# Mutating a minibinder against a gamma-butyrobetaine hydroxylase-like domain

The target is a gamma-butyrobetaine hydroxylase-like N-terminal domain-containing protein from Pseudomonadota.

Target sequence: MLIPTDMSLHSKSRRFDITFDNGSSYSFSYEFLRVFSPSAEVQGHTPNEAKLQIGKQNVMIEGADAVGSYALRFRFSDGHDSGIYSWEYFDELGKNQNLLWDEYLRKIAASGFSRDPEDPATAAEIAREEQAKKAHQCHGHA

Starting binder sequence: DLFARLDRLLPGSIPLPFAGMPNKWFGEVPRLGVNVKVTRLASGRYDVDVDGDRIDDATEDEVIALVRRHLREAAAR

In silico complex, binder last:
């Protein structure tokens, strides 16, 4: 079982660093963590349900909460707070970071959207997604 | 209590929780990019690290002085 021994937020560079008791050490951009959030909103219930995350290049982490002794939950500046990152999930992300990022870049290049939230097509799609969420404001808010 | 003083000194900080370790205060001041890591020792003294600038076995006043110096330097940048 992995136990973190060090963690740092570096908000000027938008990077999160984590070191584990086995000596493994990883650095993730805030964007990477947001794009690969383990929440059902992002990952869905099956692999084919994963939602392409767009316009997340400048997202900030505004808070972090412990979940038991096994995970962190980040609060992101775009309101996303439903991802619970177990220590083992950070290790999985770290080991596969380059592969995951390359796959994401290919998907976003093919999508007509971008990582830049100011890109007009991307901004319009984010606005449509936000309106759809408001239409379903019942119990998923928080 | 030093951790209460740190909370007051760093009101915009983002704490990074460790699994039930009440002897640790880790946080970042996002606007300034200052990272503060404090561990309370059994002796009642502290290990402190501010952006890699470390004092082992520090008094409470030494911790506060180090943190304040880094805040001033970061604000001047």
């Amino acid at each position: 079982m992995l136990i973190p021994t060090d963690m740092s937020l570096h908000s000027k560079s938008r990077r999160f660093d984590i070191t584990f008791d086995n000596g493994s050490s990883y650095s993730f951009s805030y964007e990477f963590l947001r794009v690969f959030s383990p929440s059902a909103e992002v990952q869905g219930h099956t692999p084919n349900e994963a939602k392409l995350q767009i316009g997340k290049q400048n997202v900030m982490i505004e808070g972090a909460d412990a979940v038991g002794s096994y995970a962190l939950r980040f609060r992101f500046s775009d309101g996303h707070d439903s991802g619970i990152y177990s220590w083992e999930y950070f290790d999985e992300l770290g080991k596969n970071q380059n592969l995951l990022w390359d796959e994401y870049l290919r998907k976003i290049a093919a999508s007509g959207f971008s990582r830049d939230p100011e890109d007009p097509a991307t901004a319009a799609e984010i606005a449509r997604e936000e309106q759809a969420k408001k239409a379903h404001q019942c119990h998923g808010h928080a | 209590d030093l951790f209460a003083r740190l909370d007051r000194l760093l009101p915009g900080s983002i704490p990074l929780p460790f699994a039930g370790m009440p002897n640790k205060w880790f946080g970042e001041v996002p606007r300034l990019g200052v990272n503060v890591k404090v561990t309370r020792l059994a002796s009642g003294r502290y290990d402190v690290d501010v952006d890699g600038d470390r004092i082992d076995d520090a008094t409470e006043d030494e911790v506060i002085a180090l943190v304040r110096r880094h805040l001033r330097e970061a604000a001047a940048r």

Every structure and outcome here is a computer prediction, and no binding has been measured.

## 1. G33N and K37E

Q: Binder G33 grazes target K12, while binder K37, also on the second strand, forms a salt bridge with target D6 and a hydrogen bond to S8. Should I expect G33N with K37E to leave binding intact, or change it?

A: Change it, much for the worse in the prediction. The mutant cannot be placed reliably on the target. A negative charge facing target D6 is a likely cause, but the two mutations cannot be separated here.

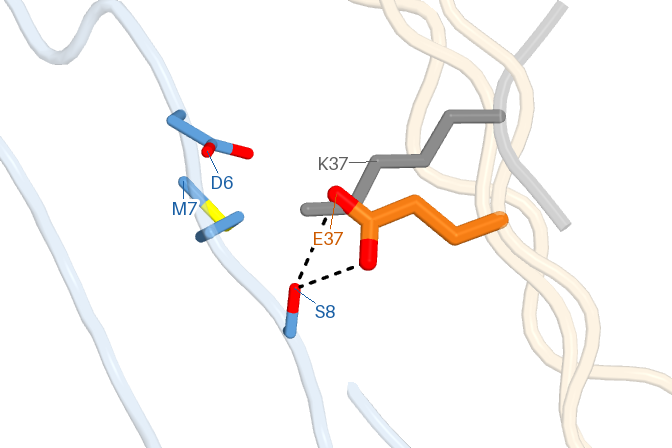
K37E near target D6, M7 and S8, with the old side chain gray, the new one orange and target residues blue. Only one of the repeated predictions is pictured each time, with dashes for its possible hydrogen bonds; the text counts only contacts that most of the models share.

## 2. N35L

Q: Binder N35, on the second strand, lightly touches target S8, L9 and H10. How does predicted binding shift, if at all, with N35L?

A: It shifts downward, and the binding geometry becomes uncertain. A polar amide may suit the neighborhood of target S8 and H10 better than a hydrophobic leucine.

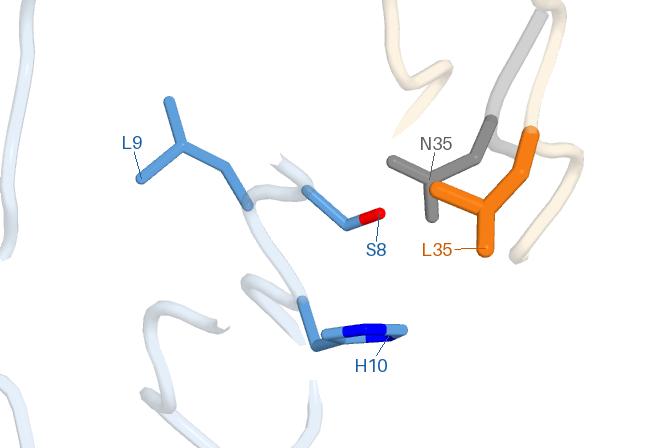
N35L beside target S8, L9 and H10.

## 3. E28R

Q: Binder E28, on the first strand, rests against target L9, H10 and S11, hydrogen bonding to both the backbone and side chain of S11. Is my colleague right that E28R weakens predicted binding?

A: Yes, and greatly. No dependable complex emerges. Glutamate can accept hydrogen bonds from a backbone amide and a hydroxyl, a job that arginine, a longer donor, probably cannot take over.

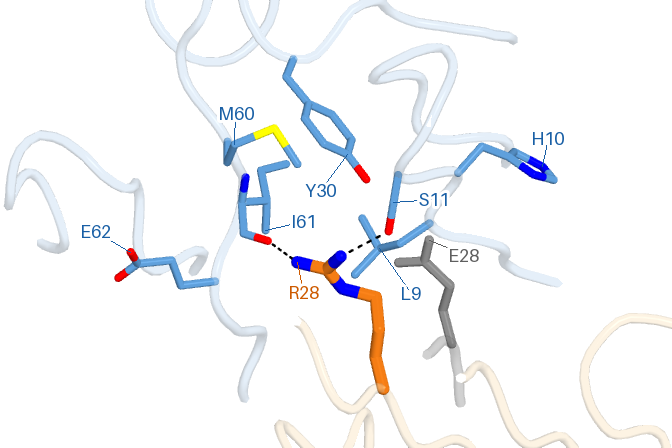
E28R with target L9, H10, S11, Y30 and E62.

## 4. L6I and V67I

Q: Binder L6 and V67, in the first and second helices, make no lasting target contact. How does the L6I, V67I mutant stack up against the parent sequence, still the starting design?

A: Ahead of it in predicted binding, so both mutations join the parent sequence. Neither isoleucine holds a target contact, so the interface does not explain the gain. One or both might improve the binder's own packing.

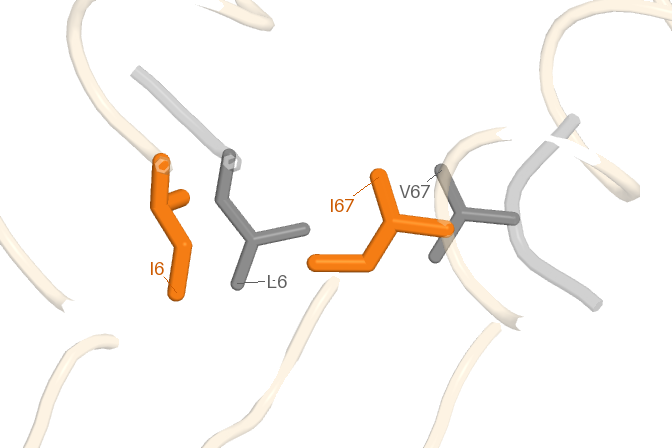
L6I and V67I, with no target residue near enough to draw.

## 5. E28R

Q: In the new parent sequence, binder E28 lies against target L9 and S11 and keeps its hydrogen bonds to S11. Should I expect E28R to leave binding intact here, or change it?

A: Change it, with a large predicted loss. Again there is no credible placement, suggesting that the helix mutations cannot make up for the bonds to target S11.

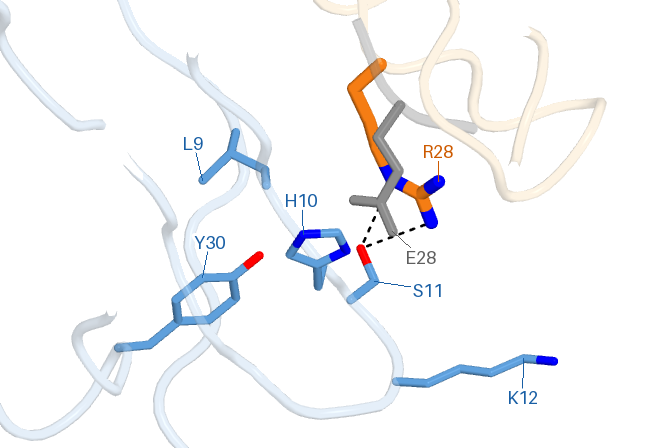
E28R with target L9, H10, S11, K12 and Y30.

## 6. P17V

Q: Binder P17, in a loop, nestles against target A64, D65, A66 and L72. Can you tell me how binding is predicted to shift, if at all, with P17V?

A: It shifts downward. Valine makes a backbone-to-backbone hydrogen bond with target A66, but the proline's packing is gone, and binder F18 loses contact with target T5 and D6. The rigid ring probably helps position its neighbor.

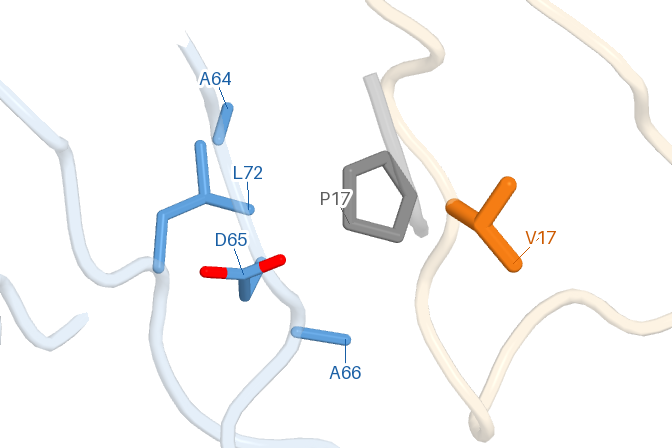
P17V beside target A64, D65, A66 and L72.

## 7. E28Q

Q: E28Q puts an amide in place of the binder carboxylate that bonds to target S11. Is it true, as my colleague thinks, that this mutant should bind more poorly than the parent sequence?

A: Yes, it is predicted to bind far more poorly, and no reliable arrangement appears. Glutamine is nearly the size of glutamate, so the site seems to need the charge or the paired acceptor oxygens.

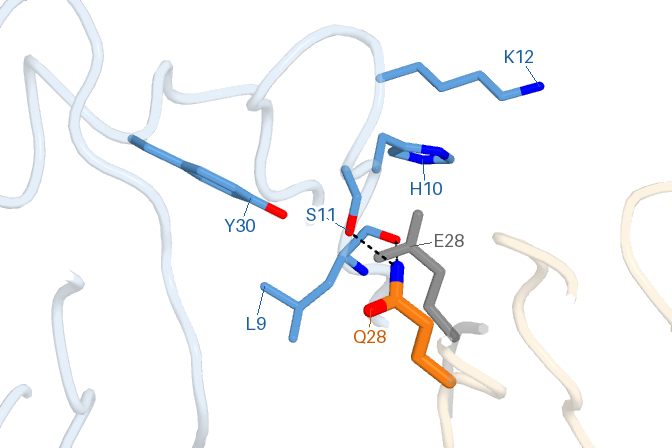
E28Q with target L9, H10, S11, K12 and Y30.

## 8. P17N and G20A

Q: Binder P17 sits against target A64, D65, A66 and L72, and G20 in the same loop brushes target S69. How does P17N with G20A stack up against the parent sequence?

A: Behind it in modelled binding. Binder A20 settles against target P4, but N17 only skims target A66, and binder F18 lets go of target T5 and D6. The resemblance to P17V points toward the missing proline, though this pair alone cannot establish that.

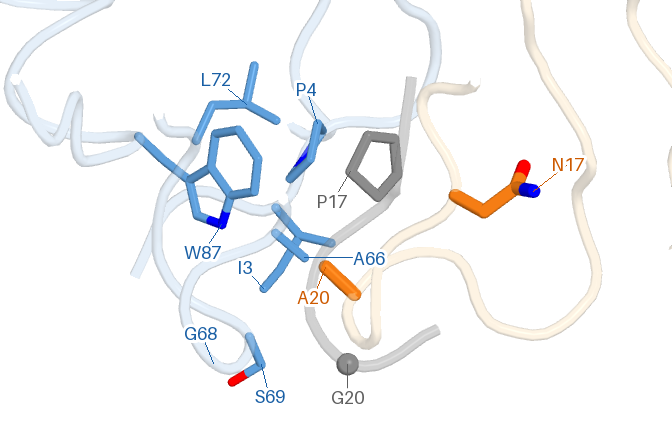
P17N and G20A with target I3, P4, A66, S69, L72 and W87.

## 9. E28Y

Q: E28Y brings an aromatic ring to the binder position that meets target L9 and bonds to S11. Should I expect binding to stay intact, or change?

A: Expect a change, far for the worse. The mutant finds no convincing fit. Tyrosine's bulky ring and lone hydroxyl apparently replace the carboxylate no better than arginine or glutamine does.

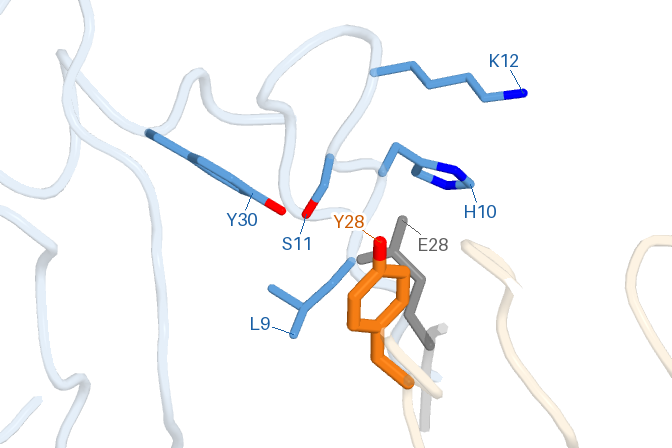
E28Y with target L9, H10, S11, K12 and Y30.

## 10. K37E

Q: Binder K37 pairs with target D6 and hydrogen bonds to target S8. How does predicted binding shift, if at all, with K37E alone?

A: It shifts sharply downward, leaving no trustworthy complex. This mutation is damaging even without G33N, most likely because attraction to target D6 turns into repulsion.

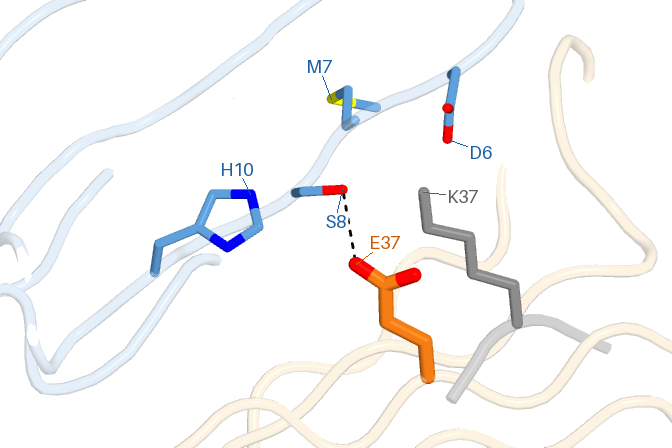
K37E near target D6, M7, S8 and H10.

## 11. G20S

Q: Binder G20 makes only glancing contact with target S69. My colleague thinks the G20S mutant binds more poorly than the parent sequence. Do you agree?

A: No, it is predicted to bind more strongly, and G20S is carried forward. Serine grazes target I3 and S69, while binder A19 loses its packing against S69. These contacts do not explain the gain, but replacing a flexible glycine may steady the loop.

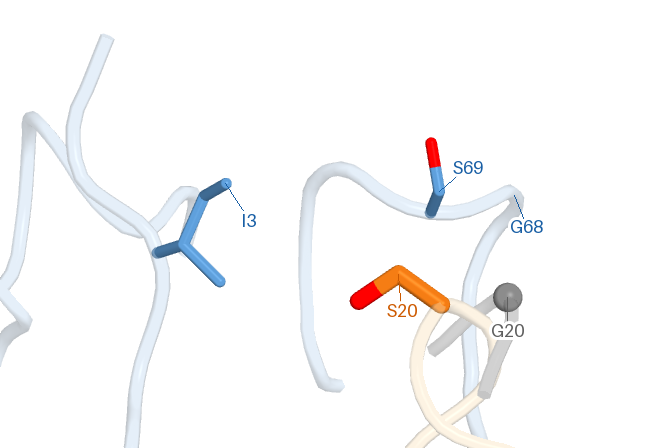
G20S near target I3, G68 and S69.

## 12. S20A

Q: Binder S20 now lightly touches target I3 and S69. How does S20A stack up against this updated parent sequence?

A: Ahead of it in predicted binding, so alanine is kept. It merely brushes target I3, but binder A19 regains target S69 and binder M21 comes to rest on target T5. A small side chain seems to shape the loop without needing a hydroxyl. Mutant 8 differs from this design only by P17N, which ties its poorer showing to that mutation.

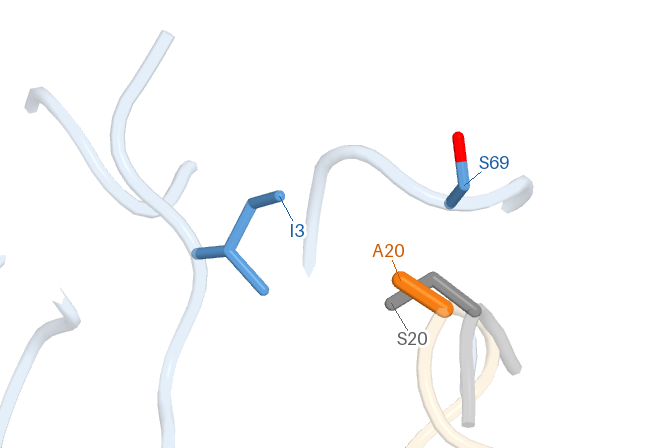
S20A near target I3 and S69.

## 13. P17N and F18S

Q: Binder P17 contacts target A64, D65, A66 and L72, and binder F18 lies along target P4, T5, D6 and M7. Should I expect P17N with F18S to leave binding intact, or change it?

A: Leave it roughly intact, by the prediction, and the parent sequence stays. Binder N17 hardly reaches target A66, but S18 and A20 both meet target W87. Binder A20 also gains target P4, and binder L16 gains target F16. This mutant differs from mutant 8 only by F18S, so serine appears to compensate for the lost proline, perhaps by letting the loop settle differently. A backbone hydrogen bond between binder R31 and target K12 is lost.

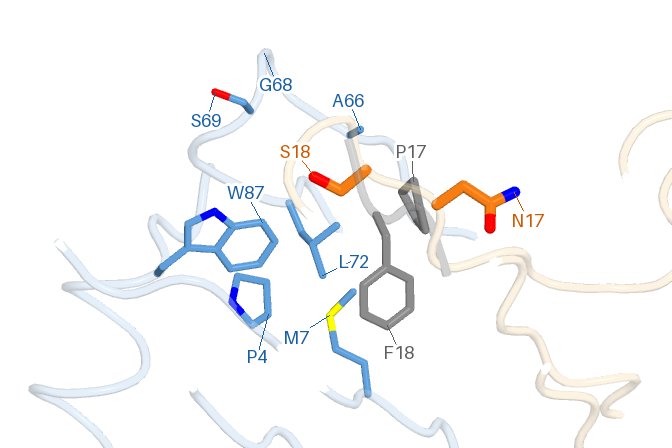
P17N and F18S with target P4, M7, A66, L72 and W87.

## 14. L32I

Q: Binder L32, in the loop between the strands, just reaches target K12. Could you tell me how predicted binding shifts, if at all, with L32I?

A: It shifts far downward. Isoleucine still grazes target K12, but binder R31 loses its backbone hydrogen bond there, and binder M21 leaves target T5. Branching closer to the backbone may distort the turn.

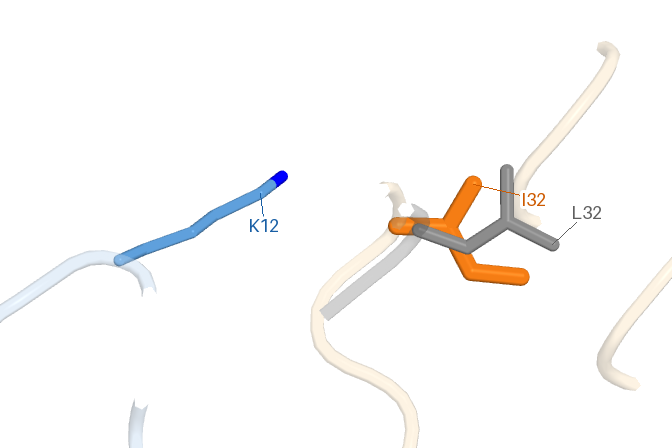
L32I beside target K12.

## 15. L16E and P17S

Q: Binder loop residue L16 tucks against target M7, S8 and L9, while P17 covers target A64, D65, A66 and L72. Is my colleague right to expect poorer binding from L16E with P17S?

A: Yes, predicted binding is far poorer, with no well-defined placement. A charge beside hydrophobic target M7 and L9 could be costly, as could losing the proline, but their shares are unknown.

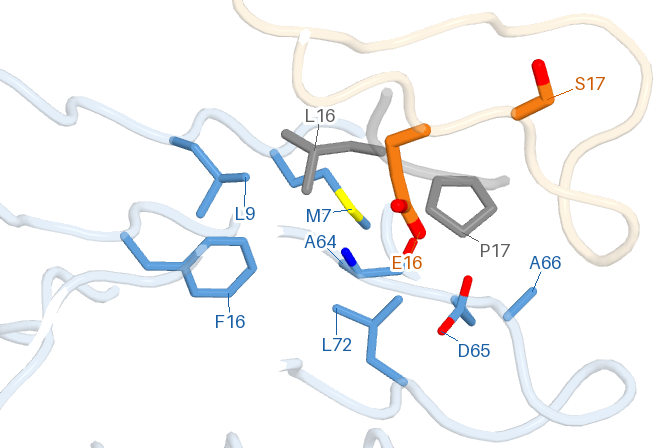
L16E and P17S with target M7, L9, F16, A64, D65, A66 and L72.

## 16. F26I

Q: Binder F26, on the first strand, leans on target D6. How does F26I stack up against the parent sequence?

A: Far behind it in computed binding. Isoleucine only skims target D6 and M7. Binder K24 gains a hydrogen bond to the backbone of target T5, but binder F18 loses target T5 and D6, and binder R31 loses its bond to target K12. The broad ring may support the surrounding interface in a way isoleucine cannot.

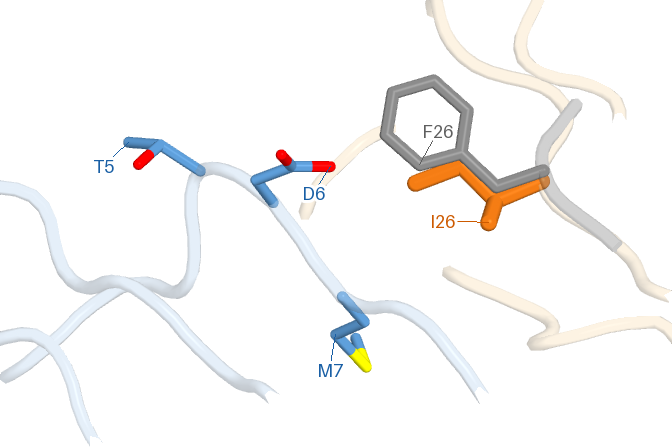
F26I near target T5, D6 and M7.

## What this target wants from a binder

The best design is mutant 12, which carries L6I, G20A and V67I and is predicted to bind far better than the start.

Final binder sequence: DLFARIDRLLPGSIPLPFAAMPNKWFGEVPRLGVNVKVTRLASGRYDVDVDGDRIDDATEDEVIALIRRHLREAAAR

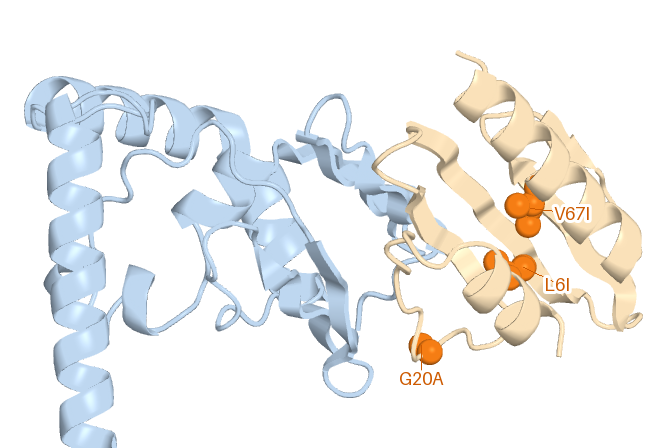
The final complex, with the target pale blue, the binder pale orange and side chains that differ from the start as orange spheres.

The predictions favor two charged anchors on the binder's strands: glutamate at 28 to accept hydrogen bonds from target S11, and lysine at 37 to meet target D6 and S8. Around them, they prefer the binder's aromatic F26, polar N35 and leucine at 32.

In the binder's long loop, they favor nonpolar packing: I14 against target L9, E62 and G63, L16 along target M7 to L9, P17 against target A64 to A66 and L72, and F18 along target P4 to M7. Binder N17 with S18 is a comparable alternative. At binder position 20, alanine outperforms serine, which outperforms glycine. Away from the interface, isoleucines at 6 and 67 help as a pair.

The predictions argue against replacing the binder's E28 carboxylate, reversing the charge of K37, or removing P17 while keeping F18. They also disfavor the seemingly mild F26I and L32I, which cost contacts well beyond the mutated residue.